# A nanobody against the helices and loops of Bsl6464

The site on the Bsl6464 protein posed a problem of mixed chemistry. Its helices carried methionine, leucine and isoleucine alongside acidic and basic side chains, with loops at the margin. A binder had to cover nonpolar surface while leaving nearby charges either paired or in water. All structures and all shifts in binding described here came from calculation, not experiment.

Target sequence: MLAITSHAYRPGVMTELSERTKANMDVVLEETCRQLPHGGDHDSRKFIAERLIEAAQAGHSTLGELGIVARRALAEIIAKGS

Starting nanobody: QVQLVETGGGSVQAGDSLTLSCAASERLSILGYAGWYRQVPGKEREPVAALRFATGTTNYADSVEGRFTISRDNAKNTMYLRMSSLKPEDTAVYYCAAGYFGSDVERPAYWGQGTQVTVSS

The two are predicted to dock like this:
Amino acid sequence: MLAITSHAYRPGVMTELSERTKANMDVVLEETCRQLPHGGDHDSRKFIAERLIEAAQAGHSTLGELGIVARRALAEIIAKGS
Amino acid sequence: QVQLVETGGGSVQAGDSLTLSCAASERLSILGYAGWYRQVPGKEREPVAALRFATGTTNYADSVEGRFTISRDNAKNTMYLRMSSLKPEDTAVYYCAAGYFGSDVERPAYWGQGTQVTVSS
Repeated sequence: MLAITSHAYRPGVMTELSERTKANMDVVLEETCRQLPHGGDHDSRKFIAERLIEAAQAGHSTLGELGIVARRALAEIIAKGS
Repeated sequence: QVQLVETGGGSVQAGDSLTLSCAASERLSILGYAGWYRQVPGKEREPVAALRFATGTTNYADSVEGRFTISRDNAKNTMYLRMSSLKPEDTAVYYCAAGYFGSDVERPAYWGQGTQVTVSS
């Protein structure tokens, strides 16, 4: 699974998604990261971004769908930091 | 690897306008954001303006709000910083920088070499 996650975070992946999907991902990412200190450090932001990219590649494109993905990723970050 | 090249820097008088250009070696659409940063000798590099490509959202430092405008031309893979009502305090080396989706704007992945802007009273 790590190889799939690393592969999904390539810079070129973003050009394969529709403009609407990319905009929804950006909104969800920034809203989710606002809940982290200072908007989230590099690793936290990357973790959430990778989960959103994976979801978008799987066909999830709405704010609702992507929001669920981001909240789960945030919960994982919080659990690791404990 | 994305290469960024700034042009347009120079010396001007207080109150003048100046436009900086940043040409990218790749389509801007592969990036999450791009922005302008500046550094005064002896101080840390600070964000000036940023543009998130997916939403078109712009953010500005308080010190430049209302005076500076960031924009882009996707056909030319170029980002711009239009600086008006320049002040001596705007004197700095200006850097174009960019990051991929999700990256922290304080730690861009790609940087230009910088262009000097000098504003005389």

Residues are numbered sequentially along each chain, not by an antibody scheme. Each variant was made from the best design so far, called the reference, and compared with it.

## The helical face and its rim

The first variant changed F to K at position 101, in the nanobody's CDR3 loop, and predicted affinity was far lower. F101 had packed against the target's M14, M25, D26, L29, A49, L52 and I53, while its backbone hydrogen-bonded to Y9. The lysine variant could not be placed reliably on the target. Burying a charge among mostly nonpolar groups probably cost more than nearby D26 could repay.

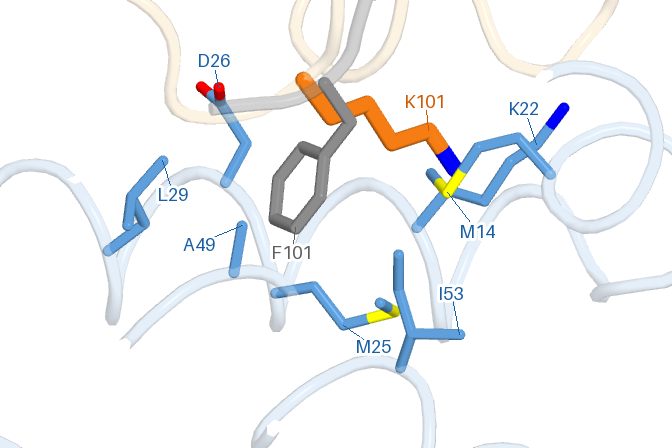
F to K at position 101, laid onto the reference pose near target M14, M25, D26, L29 and I53, with the old side chain gray, the new one orange and target residues blue. The close-ups each come from a single predicted structure, whose polar contacts are dashed; the discussion ignores those that don't recur across predictions.

Changing A to S at position 54, in CDR2, was strongly disfavored by the calculation. The alanine had rested against the target's K22, and no dependable binding geometry emerged with serine. The added hydroxyl may have been awkward in a snug contact, though that hardly explained so large a loss.

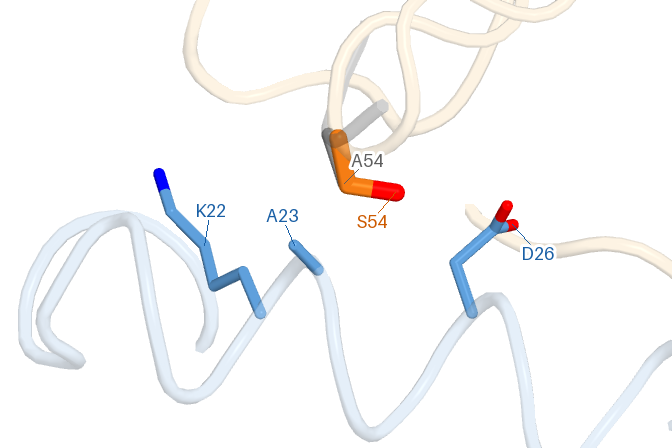
A to S at position 54, overlaid on the reference pose beside target K22, A23 and D26.

With I to L at position 30 and F to E at position 101, computed binding went down sharply. I30, in CDR1, had packed on the target's T15, and the variant's position on the target became uncertain. Glutamate among nonpolar residues and near the acidic D26 was the likelier cause, but the two changes were not separated.

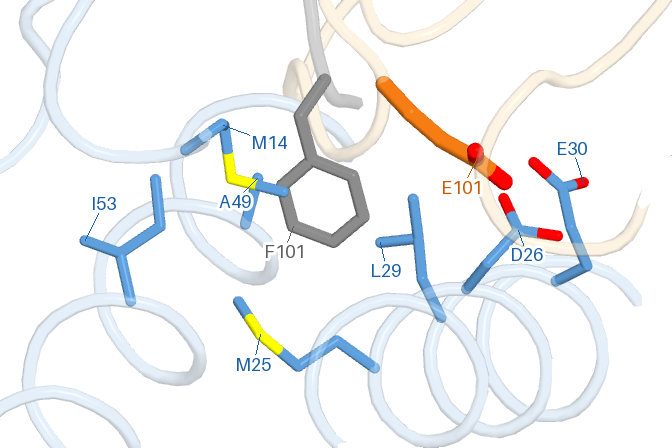
F to E at position 101, superimposed on the reference pose among target M14, M25, D26, L29 and I53.

The next variant paired S to R at position 29 with R to T at position 52, and predicted binding was greatly reduced. S29, in CDR1, had only grazed the target's M14, T15 and K22, whereas R52, in CDR2, had formed a salt bridge with D26 and packed on E30. No convincing complex remained. Threonine could not replace the ion pair, and the new arginine may also have been repelled by K22.

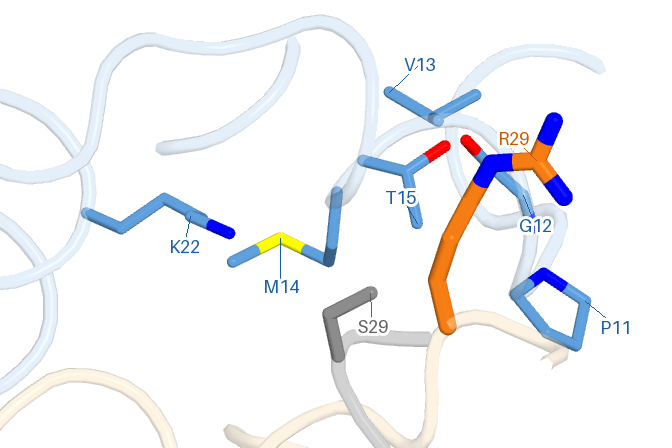
S to R at position 29, laid onto the reference pose near target M14, T15 and K22.

A lone change of F to D at position 101 was computed to be highly unfavorable. The ring's broad contact gave way to an unresolved binding mode. Together with the lysine result, this suggested that the nonpolar patch tolerated neither sign of charge.

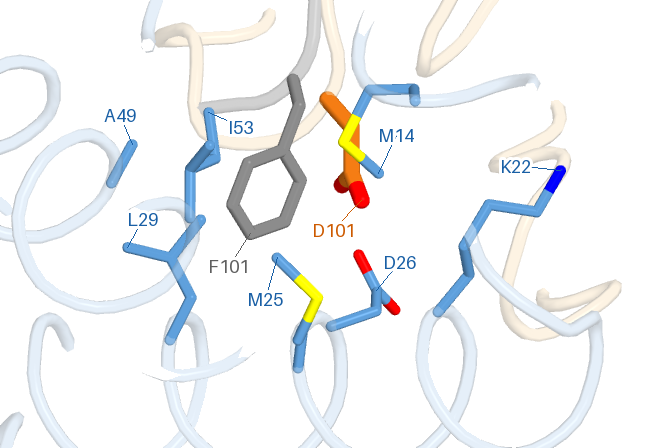
F to D at position 101, overlaid on the reference pose among target M14, M25, D26, L29 and I53.

For R to P at position 52, predicted affinity was much lower. Proline offered no charge to the target's D26 and no reach toward E30, and the variant had no reliable placement. Its ring may also have strained the CDR2 backbone.

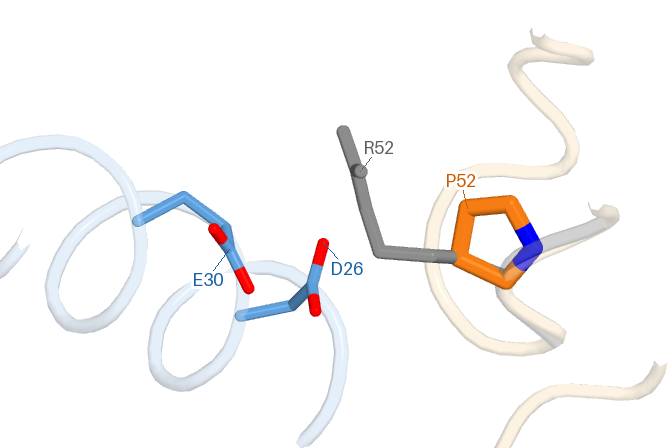
R to P at position 52, superimposed on the reference pose beside target D26 and E30.

Changing R to K at the same position reduced predicted binding, although less severely. Lysine kept the positive charge, yet the modelled complex was too uncertain to show a salt bridge. The target's D26 and E30 seemed to suit arginine's longer reach and flat guanidinium group, which can donate several hydrogen bonds.

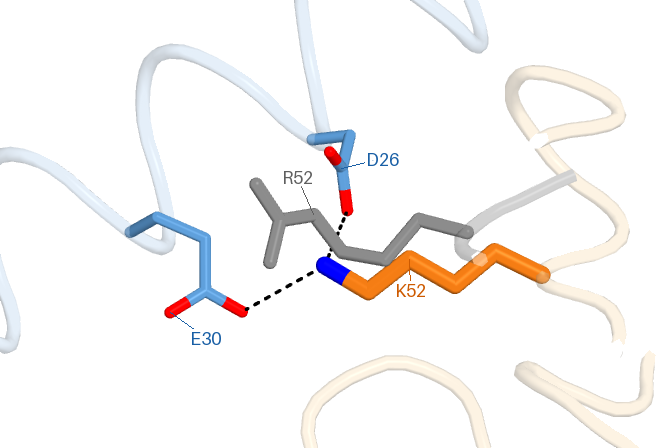
R to K at position 52, with target D26 and E30.

The calculation disfavored I to W at position 30. Isoleucine had made a modest contact with the target's T15, and no trustworthy arrangement was found with tryptophan. The indole may have been too bulky for this rim. The starting design remained the reference.

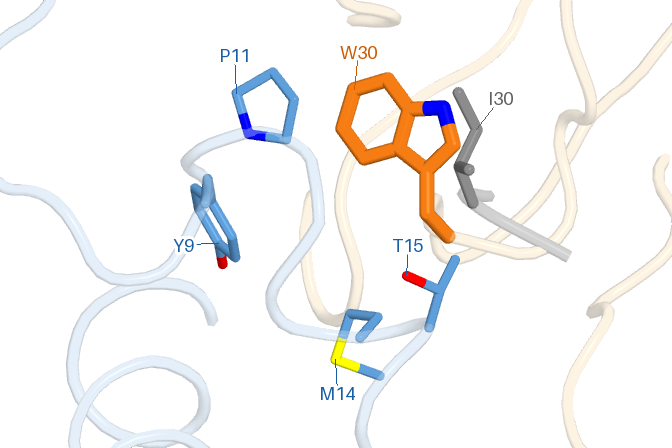
I to W at position 30, with target Y9, P11, M14 and T15.

## CDR3 around the target's Y9 and R45

When Y to W at position 100 was combined with S to E at position 103, computed binding went down. Y100 had packed on the target's Y9, and S103 had lightly touched Y9 and R45. The variant's contacts could not be established. Glutamate might have been expected to pair with R45, but any such benefit did not offset the loss, which could have come from either larger side chain.

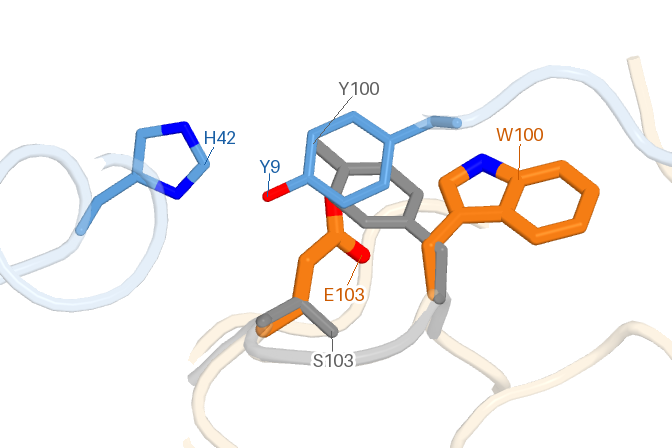
Y to W at position 100 and S to E at position 103, with target Y9 and H42.

A variant with Y to V at position 100 and F to I at position 101 had far lower predicted affinity. Both aromatic rings were gone, one from the target's Y9 and the other from its nonpolar patch, and no clear binding mode survived. Branched isoleucine plausibly fitted the patch less well than a flat ring, although this pair alone could not assign the loss.

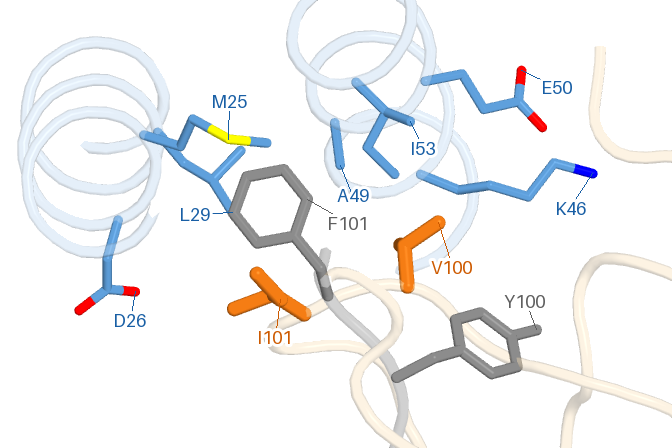
F to I at position 101 and Y to V at position 100, with target M25, D26, L29, A49 and I53.

Next, Y to V at position 100 was paired with D to S at position 104, and predicted binding was improved. Valine still packed on the target's Y9, so that contact did not require a ring. D104 had skimmed G40 and R45, while serine brushed only R45. Elsewhere, the binder's A54 gained contact with D26, and F101 lost contact with L52.

Aspartate had formed no salt bridge with R45, so replacing it may have spared the cost of stripping water from a charge. Neither change could be credited alone, but valine's tolerance here pointed to I101 as the problem in the preceding variant. This variant became the reference.

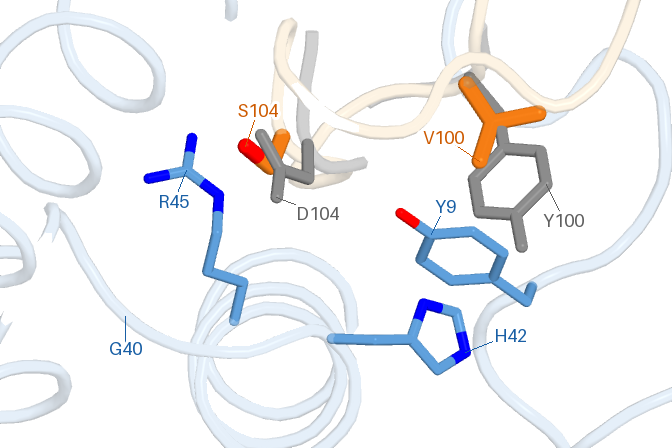
Y to V at position 100 and D to S at position 104, with target Y9, G40, H42 and R45.

The combination of S to A at position 103 and E to K at position 106 was favored by the calculation. Alanine kept a faint contact with the target's R45 but gave up serine's with Y9. Lysine just reached H38, where glutamate had had no steady partner. The backbone hydrogen bond from F101 to Y9 dropped out of this model, and the contacts offered no clear reason for the gain. Both changes were carried into the new reference.

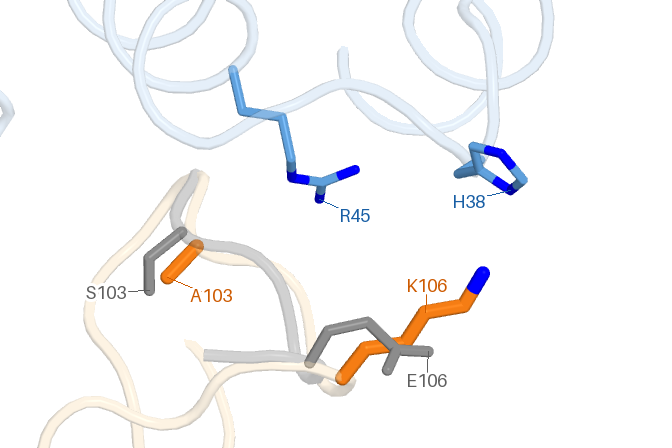
S to A at position 103 and E to K at position 106, with target H38 and R45.

Computed binding went down steeply with S to V at position 104. In the current reference, serine packed on the target's R45, whereas the valine variant had no well-defined pose. A branched, nonpolar side chain may have crowded this spot or distorted the loop, since both serine and aspartate had been accommodated.

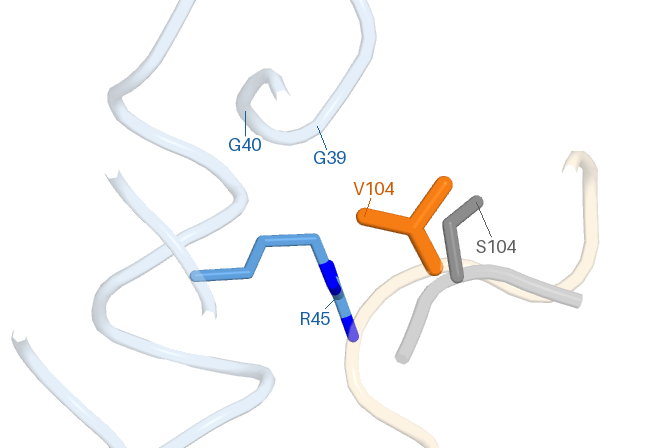
S to V at position 104, laid onto the reference pose near target G39, G40 and R45.

Changing F to L at position 101 together with Y to Q at position 110 was computed to be very unfavorable. F101 had covered the target's M14, M25, D26, L29, A49 and I53, while Y110 had made no lasting contact. The variant could not be positioned with confidence. As with isoleucine, nonpolar character alone seemed insufficient at 101, although losing Y110 might also have unsettled CDR3.

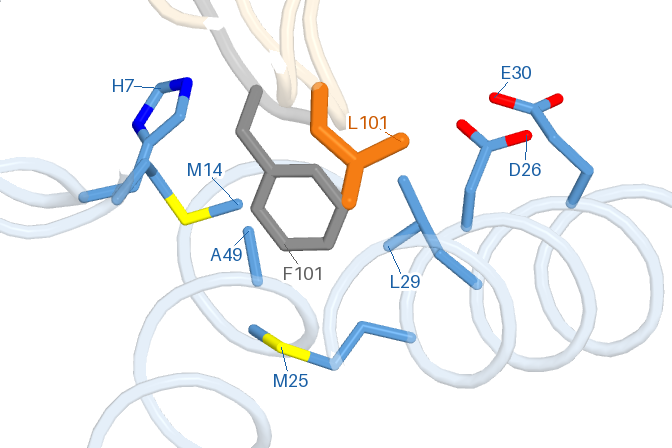
F to L at position 101, overlaid on the reference pose among target M14, M25, D26, L29 and A49.

## CDR1 behind the contact surface

With Y to F at position 33, predicted affinity was much higher. Neither residue made steady contact with the target, so direct interactions did not explain the gain. Removing the hydroxyl may have improved packing within the nanobody and steadied its binding loops. F33 was kept, and this variant became the reference.

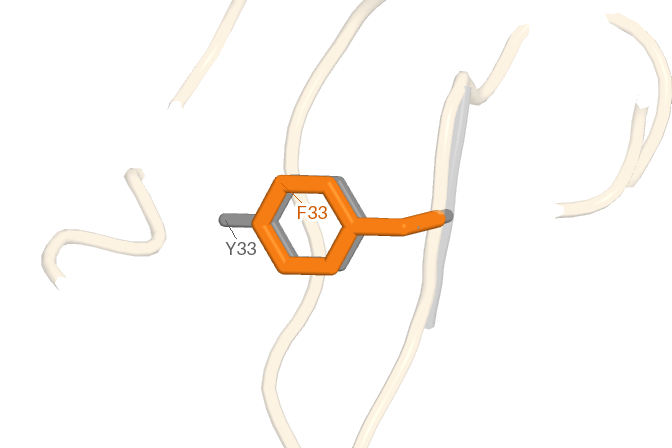
Y to F at position 33, with no target residue near enough to be drawn.

At neighboring position 34, A to M reduced predicted binding. Both side chains stayed clear of the target, but other contacts shifted. The binder's F101 picked up contact with D26, and R52 gained a salt bridge with E30 while approaching the like-charged R45. The larger methionine may have nudged the loops into an arrangement where repulsion outweighed the added contacts.

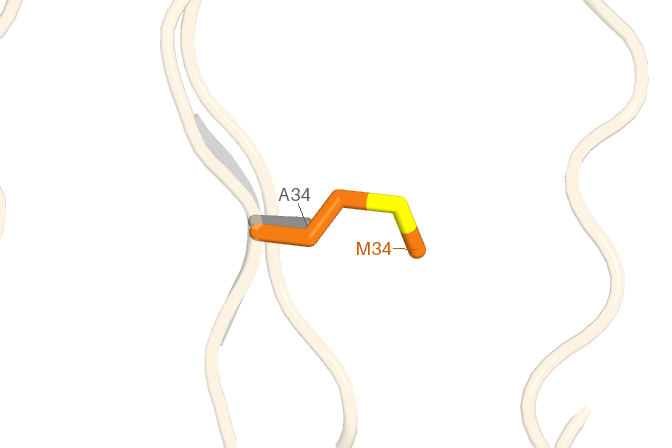
A to M at position 34, with no target residue within drawing range.

The pairing of L to G at position 31 with A to S at position 103 was disfavored by the calculation. Leucine had had no stable target contact, and glycine only brushed M14 and D26. Serine retained the backbone hydrogen bond that alanine made to R45 in this reference. Glycine may have loosened CDR1, or the restored hydroxyl may have been costly, but their effects were not isolated.

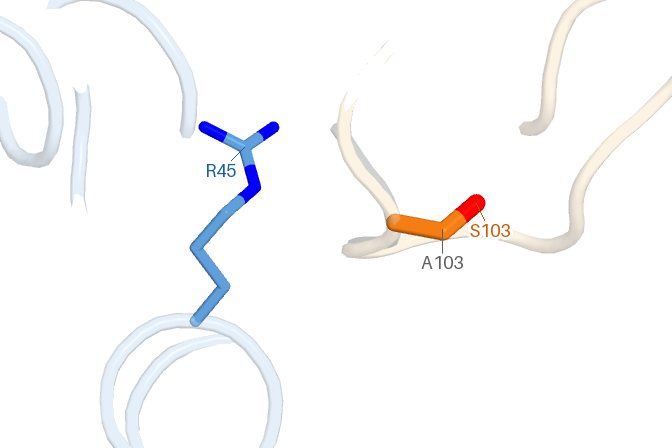
A to S at position 103, with target R45.

## The assembled interface

The best design overall was the variant that introduced F33. It also carried V100, A103, S104 and K106, and its predicted affinity was far higher than that of the starting nanobody.

Final nanobody: QVQLVETGGGSVQAGDSLTLSCAASERLSILGFAGWYRQVPGKEREPVAALRFATGTTNYADSVEGRFTISRDNAKNTMYLRMSSLKPEDTAVYYCAAGVFGASVKRPAYWGQGTQVTVSS

In its confidently modelled complex, F101 again contacted the target's L52 and hydrogen-bonded through its backbone to Y9. The binder's I30 packed on P11, and its R107 packed on D41 and hydrogen-bonded to the backbone of G40.

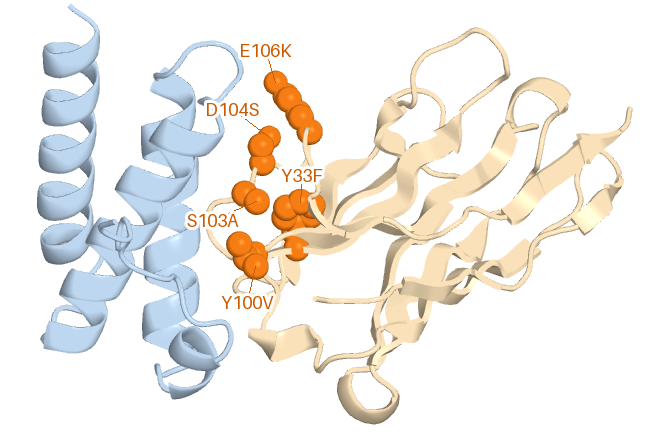
The whole final complex, with the target pale blue, the nanobody pale orange and side chains that differ from the start as orange spheres.

## What the target asked of a binder

The predictions favored phenylalanine at binder position 101, covering the target's M14, M25, L29, A49, L52 and I53, and arginine at 52, paired with D26. Around these anchors, A54 fitted against K22 and D26, T55 hydrogen-bonded to D26, and a medium-sized nonpolar residue at 30 lined the rim.

Along CDR3, valine at 100 sufficed against the target's Y9. Small, uncharged residues at 102 to 104 suited R45, which was held by backbone hydrogen bonds from G102 and A103 and by packing from S104. Away from direct contact, the calculation favored phenylalanine at 33 and alanine at 34, while K106 was supported only as part of a pair.

The changes to avoid, by these predictions, were charged side chains at 101, probably aliphatic ones too, any of the tested replacements for R52, a hydroxyl at 54, valine at 104, and added bulk at 30 or 34.